The target was the hexapeptide-repeat transferase protein of Paenibacillus, or possibly one domain of it: MSESGTFIGNNNTIGHGAILHNCMIGNDNVIGMNAVVLDGTTIENENVIAAGSVITGNSKITNRQLVAGSPGQVKKELSGNSLWWVQESSKQYLKLVERYDNQYKYTSALKS

The starting binder was a nanobody, numbered here sequentially rather than by an antibody scheme: EVQLVESGGGLVQAGGSLRLSCVASGIIVSSYLMAWYRQPPGNERDWVATIRGETILYADSVKGRFTVSRDNAKNTLYLQMNSLEPEDTATYYCWDGNNQIWGQGTLVTVSS

Co-folded model of the target and the binder:
């Protein structure tokens, strides 16, 4: 199995079905449902990766960006309260912005 | 056997600088996902920075003030801390993300 590993910092919300493989993710990001983040990608802090997006390998996503598409592209810089998860229109994700307070570590090297 | 030994902590005045070292054995620092964490007195352990290969991520609270580097010949990871503030007071830990091994920590106290 790959031993490079995935790093995920604190206070991230990771949607159902998201695949995070050999990437590094900082703090306070929202990774949408069924999004895919591939090898070598770095995602710094306070970003939103829209549901279903495919972030191709070795991408560099800085801070407070909305990223969408396949391949994923920065669509805009997030500002204020109004730009949460606009591509999904899912009110569930807006509720989840309140965030879970206690737990934000994830190790995904799925092994049996 | 993997061992991580931190050093370089101490008492420093606000605005000052310190360089922390993490000497590793049983792993090759340049090949592993390595991180710095810190635990302020009475608080939870917080992520500070992570390095893998040539890529480094920083928490927002330290970005621009702290720099991670390494000396591969000495198998040592460094944390250069500049413009220190009282809220940087903490025990700093080196972490091997591949084996999930922690060092013993080194105390940094920043006085006003």
């Amino acid at each position: 199995m790959s031993e490079s590993g995935t790093f995920i910092g604190n206070n991230n919300t990771i949607g159902h079905g998201a695949i995070l493989h050999n990437c590094m993710i900082g703090n306070d990001n929202v990774i949408g449902m069924n999004a895919v983040v591939l090898d070598g990608t770095t995602i710094e802090n306070e970003n939103v990766i829209a549901a279903g997006s495919v972030i191709t390998g070795n991408s560099k996503i800085t801070n407070r960006q909305l990223v969408a598409g396949s391949p994923g592209q920065v669509k805009k810089e997030l500002s204020g309260n109004s730009l949460w998860w606009v591509q999904e229109s899912s009110k569930q994700y807006l509720k989840l912005v309140e965030r879970y307070d206690n737990q934000y570590k994830y190790t995904s090297a799925l092994k049996s | 056997e993997v061992q991580l030994v931190e050093s370089g902590g101490g008492l420093v005045q606000a605005g000052g600088s310190l360089r922390l070292s993490c000497v590793a054995s049983g792993i090759i620092v340049s090949s592993y996902l390595m991180a710095w964490y810190r635990q302020p007195p009475g608080n939870e352990r917080d992520w500070v920075a992570t390095i893998r290969g040539e890529t480094i991520l920083y928490a927002d609270s330290v970005k621009g003030r702290f720099t991670v580097s390494r000396d591969n010949a000495k198998n040592t990871l460094y944390l250069q801390m500049n413009s220190l503030e009282p809220e940087d007071t903490a025990t700093y830990y080196c972490w091997d993300g591949n084996n999930q091994i922690w060092g013993q920590g080194t105390l940094v106290t920043v006085s006003s």

The site lay in the target's loops, mainly Ser2 to Phe7, Asn22 to Asn27 and Gly40 to Glu46. All structures and binding outcomes below came from computational prediction, not measurement. Each trial modified the best design so far, the incumbent, and was compared with it. The starting nanobody had no reliable placement on the target.

## Trial 1: positions 52 and 57

Lysine in place of Arg52 and threonine in place of Leu57, both in CDR2, were together computed to be unfavorable. One shortened a basic side chain and the other made a hydrophobic position more polar. Neither design had a dependable binding mode, so contacts offered no explanation.

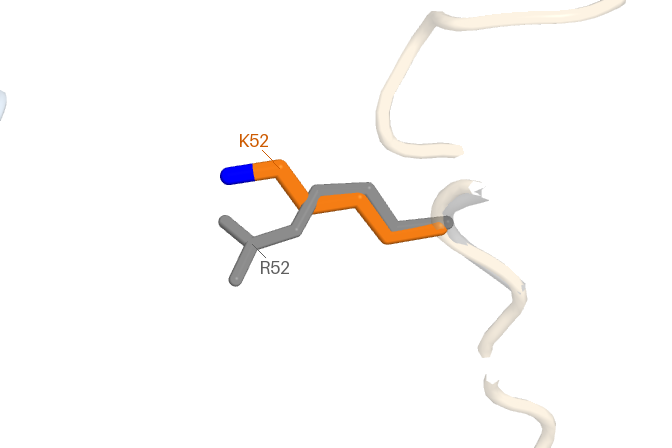
Lysine in place of Arg52, with the old binder overlaid on the new pose and no target residue near enough to draw; close-ups show old side chains in gray, new ones in orange and target residues in blue. Here and below, any dashes link polar atoms that lie close in one sampled model; only those that persist from model to model count as bonds in the text.

## Trial 2: positions 33 and 57

Tryptophan in place of Leu33 in CDR1, with asparagine in place of Leu57, was computed to be unfavorable. The binder still lacked a credible placement, and the effects of the bulky ring and the polar amide could not be separated.

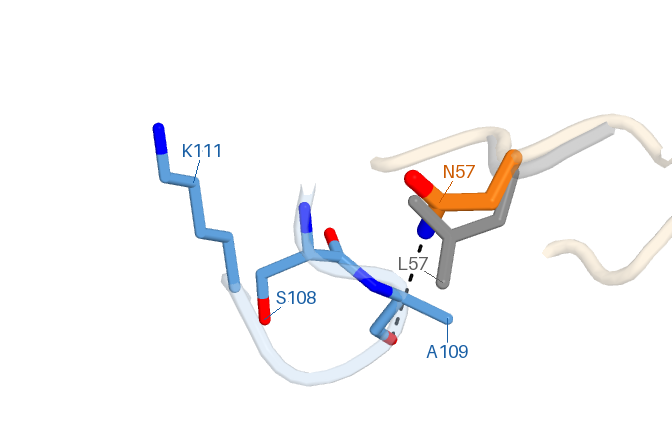
Asparagine in place of Leu57, with the old binder overlaid on the new pose, near target Ser108, Ala109 and Lys111.

## Trial 3: position 33

Alanine in place of Leu33 was computed to be unfavorable. It removed most of a hydrophobic side chain, but with the pose still uncertain, no particular contact could be blamed. The starting design remained the incumbent.

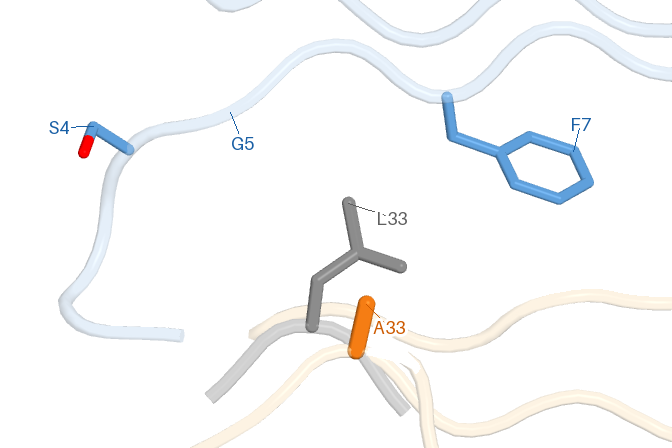
Alanine in place of Leu33, with target Ser4, Gly5 and Phe7.

## Trial 4: position 55

For glutamine in place of Thr55 in CDR2, the computed effect was favorable. The binder now took up a defined position, with Gln55 hydrogen-bonding to the backbone of target Gly40 and resting against target Thr42. Glutamine carries its polar group farther out than threonine does, which plausibly brought that backbone within reach. This variant became the incumbent.

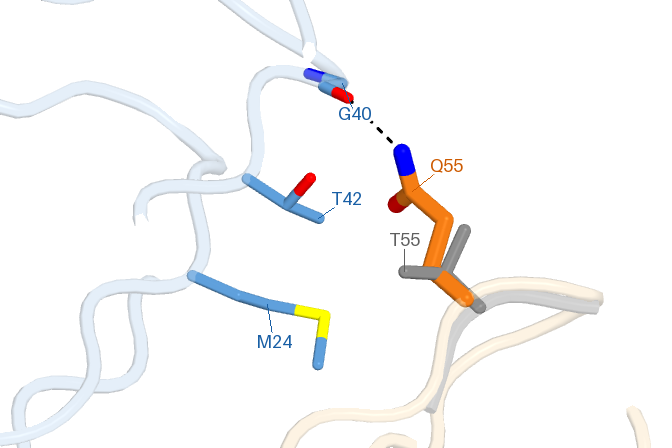
Glutamine in place of Thr55, with target Met24, Gly40 and Thr42.

## Trial 5: positions 32 and 56

Arginine in place of Tyr32 in CDR1 and threonine in place of Ile56 in CDR2 were jointly computed to be favorable. Neither old residue had held a consistent contact with the target. Arg32 did not either, and Thr56 only grazed target Met24. In CDR3, however, binder Asn98 gained a hydrogen bond to the backbone of target Ser4. The benefit may have been indirect and could not be assigned to either substitution. Both were carried forward.

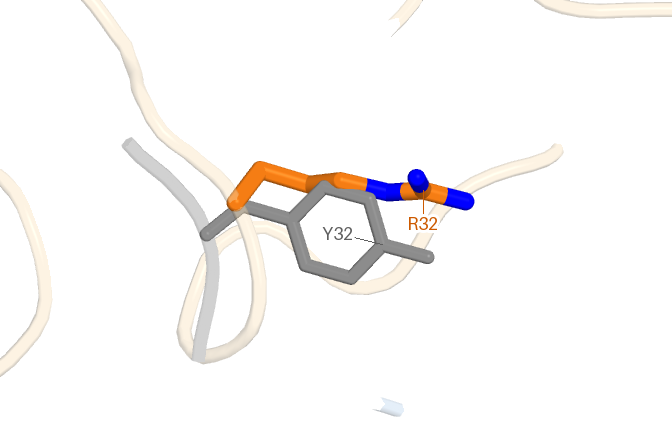
Arginine in place of Tyr32, with no target residue near enough to draw.

## Trial 6: position 58

Leucine in place of Tyr58 in CDR2 was computed to be unfavorable. Both residues hydrogen-bonded to target Asn45 through their own backbone, so the contacts did not account for the decline. The aromatic ring may have helped support the binder's local structure.

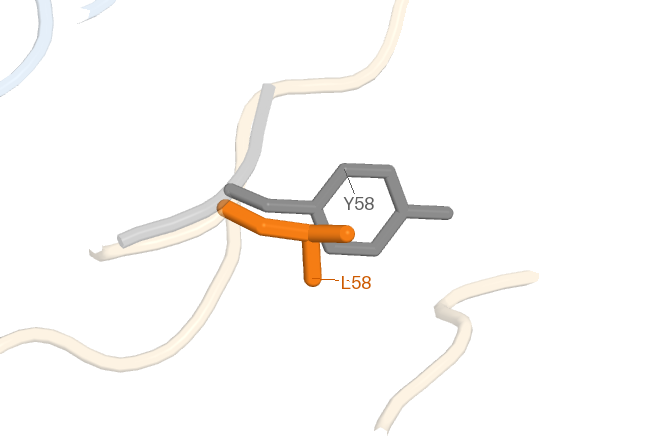
Leucine in place of Tyr58, with no target residue near enough to draw.

## Trial 7: positions 53 and 55

Arginine in place of both Gly53 and Gln55 in CDR2 gave an unfavorable computed result. Arg53 brushed target Ser2, where glycine had made no lasting contact. Arg55 kept the hydrogen bond to the backbone of target Gly40, added one to that of Asn58, and lay against Thr42, Asn58 and Lys60. Meanwhile, binder Arg52 lost its packing on target Met24. That loss, the positive charge beside target Lys60, or the removal of a flexible glycine could have outweighed the new contacts.

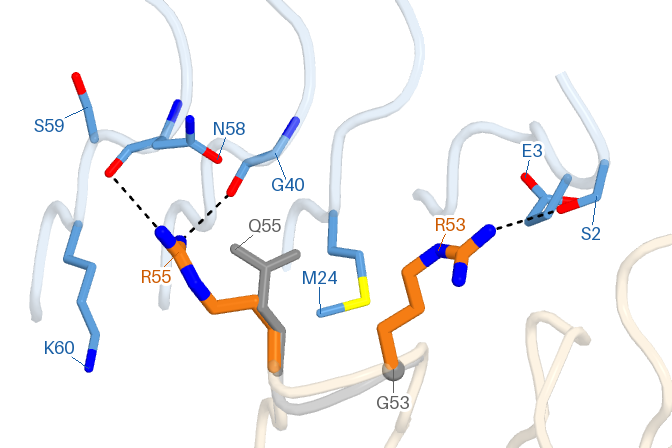
Arginine in place of Gly53 and Gln55, with target residues including Ser2, Met24, Gly40, Asn58 and Lys60.

## Trial 8: positions 56 and 57

Phenylalanine in place of Thr56, combined with tyrosine in place of Leu57, was computed to be strongly unfavorable. In the incumbent, Thr56 scarcely met target Met24, whereas Leu57 nestled against target Phe7, Met24, Ile25, Gly26 and Glu44. The variant could no longer be placed reliably. Crowding by one or both rings was a plausible cause.

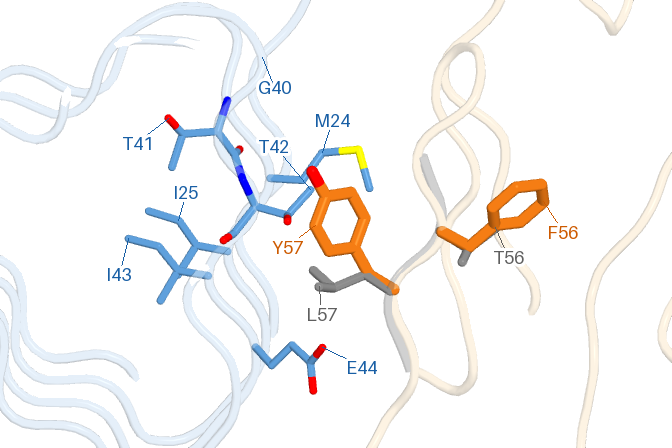
Phenylalanine in place of Thr56 and tyrosine in place of Leu57, overlaid on the earlier pose, with target residues including Met24, Ile25, Thr42 and Glu44.

## Trial 9: position 33

Lysine in place of Leu33 was computed to be unfavorable. Leucine had packed against target Phe7 and Met24. Lysine kept the Phe7 contact and hydrogen-bonded to the backbone of target Thr6, but gave up Met24. Binder Asp60 also lost its hydrogen bond to target Asn45. A charged side chain apparently suited this hydrophobic patch less well, despite the added bond.

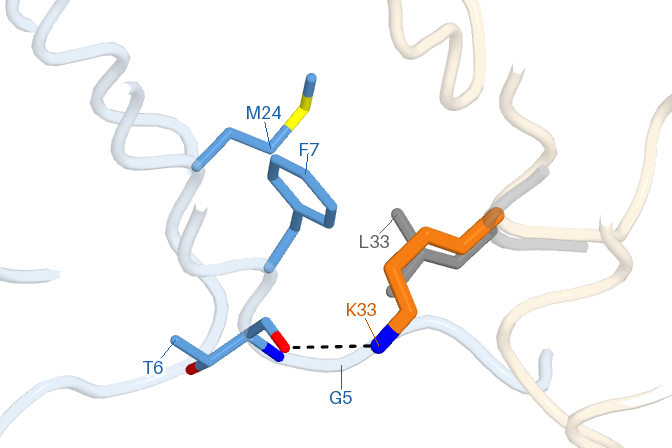
Lysine in place of Leu33, with target Gly5, Thr6, Phe7 and Met24.

## Trial 10: position 57

On its own, phenylalanine in place of Leu57 was computed to be strongly unfavorable. Leucine's packing around target Phe7 and Met24 gave way to an uncertain binding mode. Since phenylalanine is also hydrophobic, size or shape was the likely problem, suggesting that the ring at position 57 could also have sufficed to disrupt trial 8.

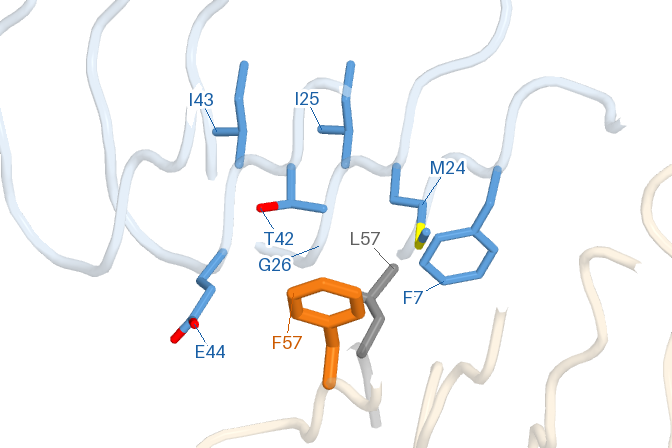
Phenylalanine in place of Leu57, with target residues including Phe7, Met24, Ile25 and Glu44.

## Trial 11: positions 30 and 52

Lysine in place of Ser30 in CDR1, together with leucine in place of Arg52, had a large unfavorable computed effect. Ser30 had made no persistent contact, but Arg52 had hydrogen-bonded to the backbone of target Gly5 and Asn22 while lying against Met24. The variant had no trustworthy pose. Losing arginine was the likelier cause, though the paired substitutions left this unproven.

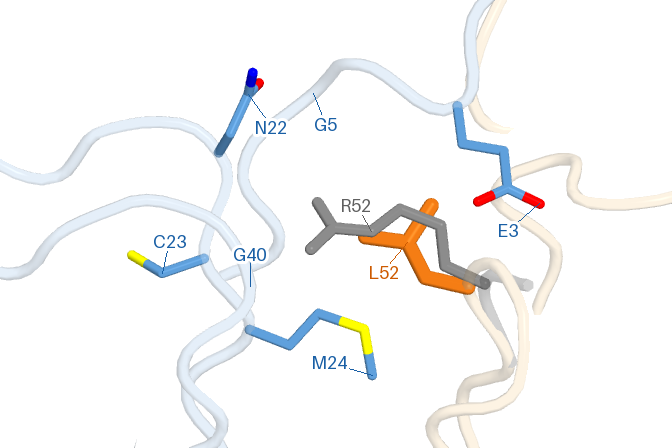
Leucine in place of Arg52, overlaid on the earlier pose, with target residues including Gly5, Asn22 and Met24.

## Trial 12: position 59

Histidine in place of Ala59 in CDR2 was computed to be unfavorable. Alanine had lightly touched target Asn27 and Asn45. Histidine formed a hydrogen bond to Asn27, but neighboring binder Asp60 lost both its hydrogen bond and its packing with target Asn45. The larger side chain may have displaced this edge of the interface. The trial 5 design remained the incumbent.

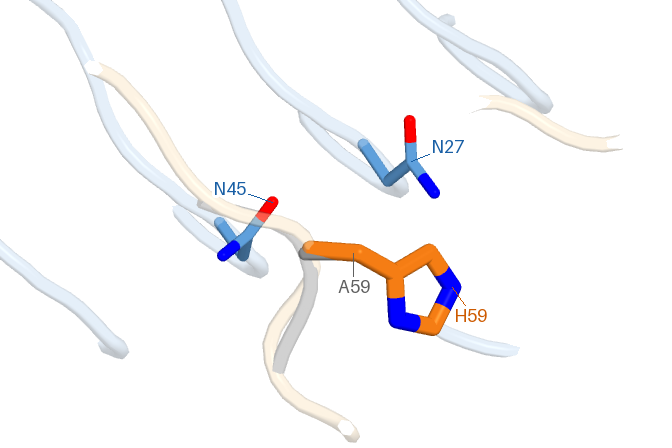
Histidine in place of Ala59, with target Asn27 and Asn45.

## Trial 13: position 57

Isoleucine in place of Leu57 was computed to be strongly favorable. It retained the packing against target Phe7, Met24, Ile25 and Glu44, and exchanged Gly26 for Thr42. Nearby, the backbone of binder Tyr58 gained a hydrogen bond to target Glu44, and binder Lys63 came to rest against the same residue. Isoleucine matches leucine in size but branches closer to the backbone, which may have seated this strand more snugly. The bond from binder Asp60 to target Asn45 disappeared here too, so it was evidently dispensable. This variant became the incumbent.

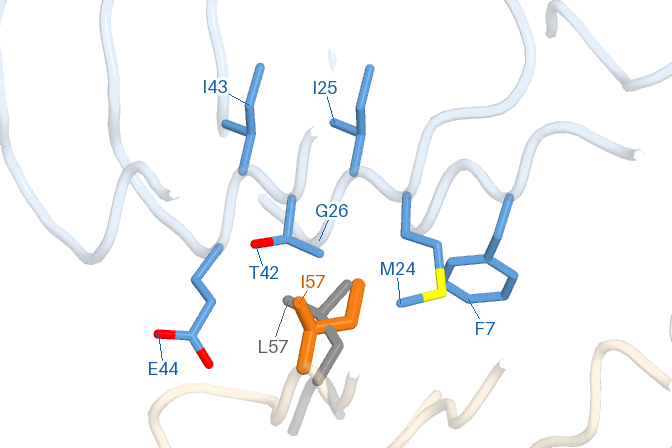
Isoleucine in place of Leu57, with target residues including Phe7, Met24, Ile25, Thr42 and Glu44.

## Trial 14: position 33

With glutamate in place of Leu33, the computed outcome was strongly unfavorable. Both residues packed against target Phe7, but the variant lost the hydrogen bond from binder Asn98 to the backbone of target Ser4. A carboxylate is costly to shield from water, and placing one against an aromatic ring may have unsettled the adjoining contacts.

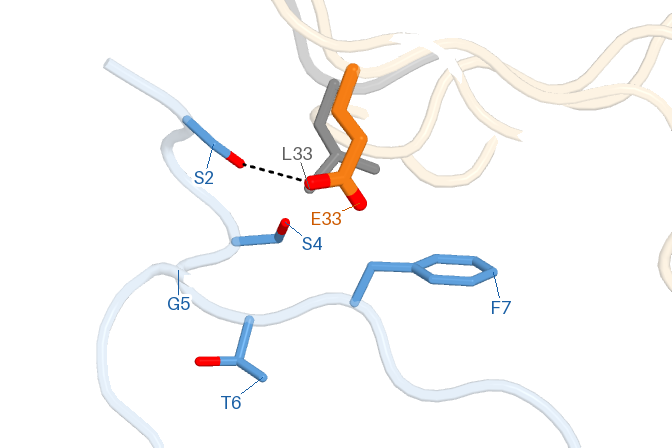
Glutamate in place of Leu33, with target Ser2, Ser4, Gly5, Thr6 and Phe7.

## Trial 15: position 52

Leucine in place of Arg52, this time alone, was computed to be strongly unfavorable, and the binder again lost its defined placement. Leucine could in principle pack against target Met24, but its side chain cannot hydrogen-bond to the backbone of target Gly5 and Asn22. Together with the lysine variant of trial 1, a less clear test, this suggested a need for arginine's long reach and multiple hydrogen-bond donors.

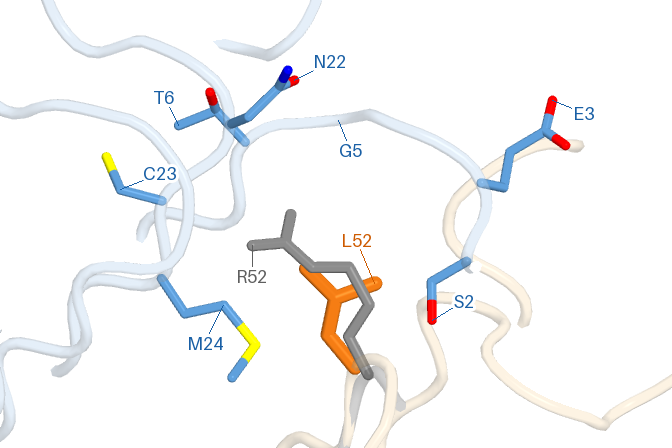
Leucine in place of Arg52, overlaid on the earlier pose, with target residues including Gly5, Thr6, Asn22 and Met24.

## Trial 16: position 98

Histidine in place of Asn98 in CDR3 was computed to be roughly neutral. Asparagine had packed against target Glu3 and hydrogen-bonded to the backbone of Ser4, whereas histidine only skimmed Glu3. The bond thus seemed to contribute little, and its loss was unlikely to be the whole explanation for trial 14. The incumbent was retained.

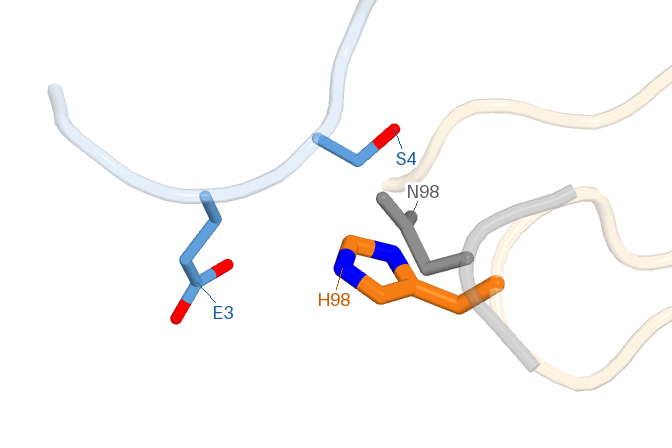
Histidine in place of Asn98, with target Glu3 and Ser4.

## The final design

The best design was that of trial 13, carrying Arg32, Gln55, Thr56 and Ile57: EVQLVESGGGLVQAGGSLRLSCVASGIIVSSRLMAWYRQPPGNERDWVATIRGEQTIYADSVKGRFTVSRDNAKNTLYLQMNSLEPEDTATYYCWDGNNQIWGQGTLVTVSS

Its predicted binding was far better than that of the start, although the modelled interface was only moderately certain.

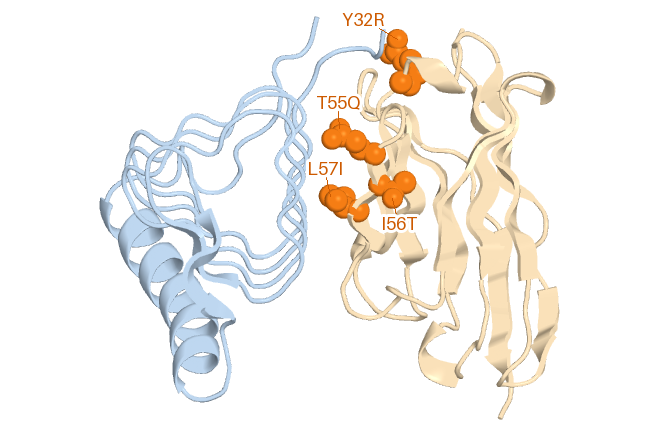
The whole final complex, with the target in pale blue, the binder in pale orange and side chains that differ from the start as orange spheres.

## What the predictions favor

The predictions favored nonpolar packing on target Phe7 and Met24. Binder Leu33, Trp47, Thr50, Ile57 and Trp95 all met Phe7, while Thr50, Arg52 and Ile57 covered Met24. Position 57 did best with a medium-sized aliphatic side chain, isoleucine above leucine, and position 33 with leucine.

Around that patch, long polar side chains that reached the target's backbone were preferred: arginine at 52 for Gly5 and Asn22, and glutamine at 55 for Gly40. The backbone of binder Tyr58 bonded to target Glu44 and Asn45. In the final model, salt bridges joined binder Arg32 to target Glu3, binder Lys63 to target Glu44, and binder Asp60 to target Arg64, although none was tested in isolation and Asp60 also lay near the like charge of target Glu46. Position 98 tolerated either asparagine or histidine.

The predictions argued against aromatic rings at binder position 57, charge or truncation at 33, replacement of Arg52, leucine at 58, histidine at 59, and paired arginines at 53 and 55. An added hydrogen bond was not enough to improve predicted binding when neighboring packing was lost.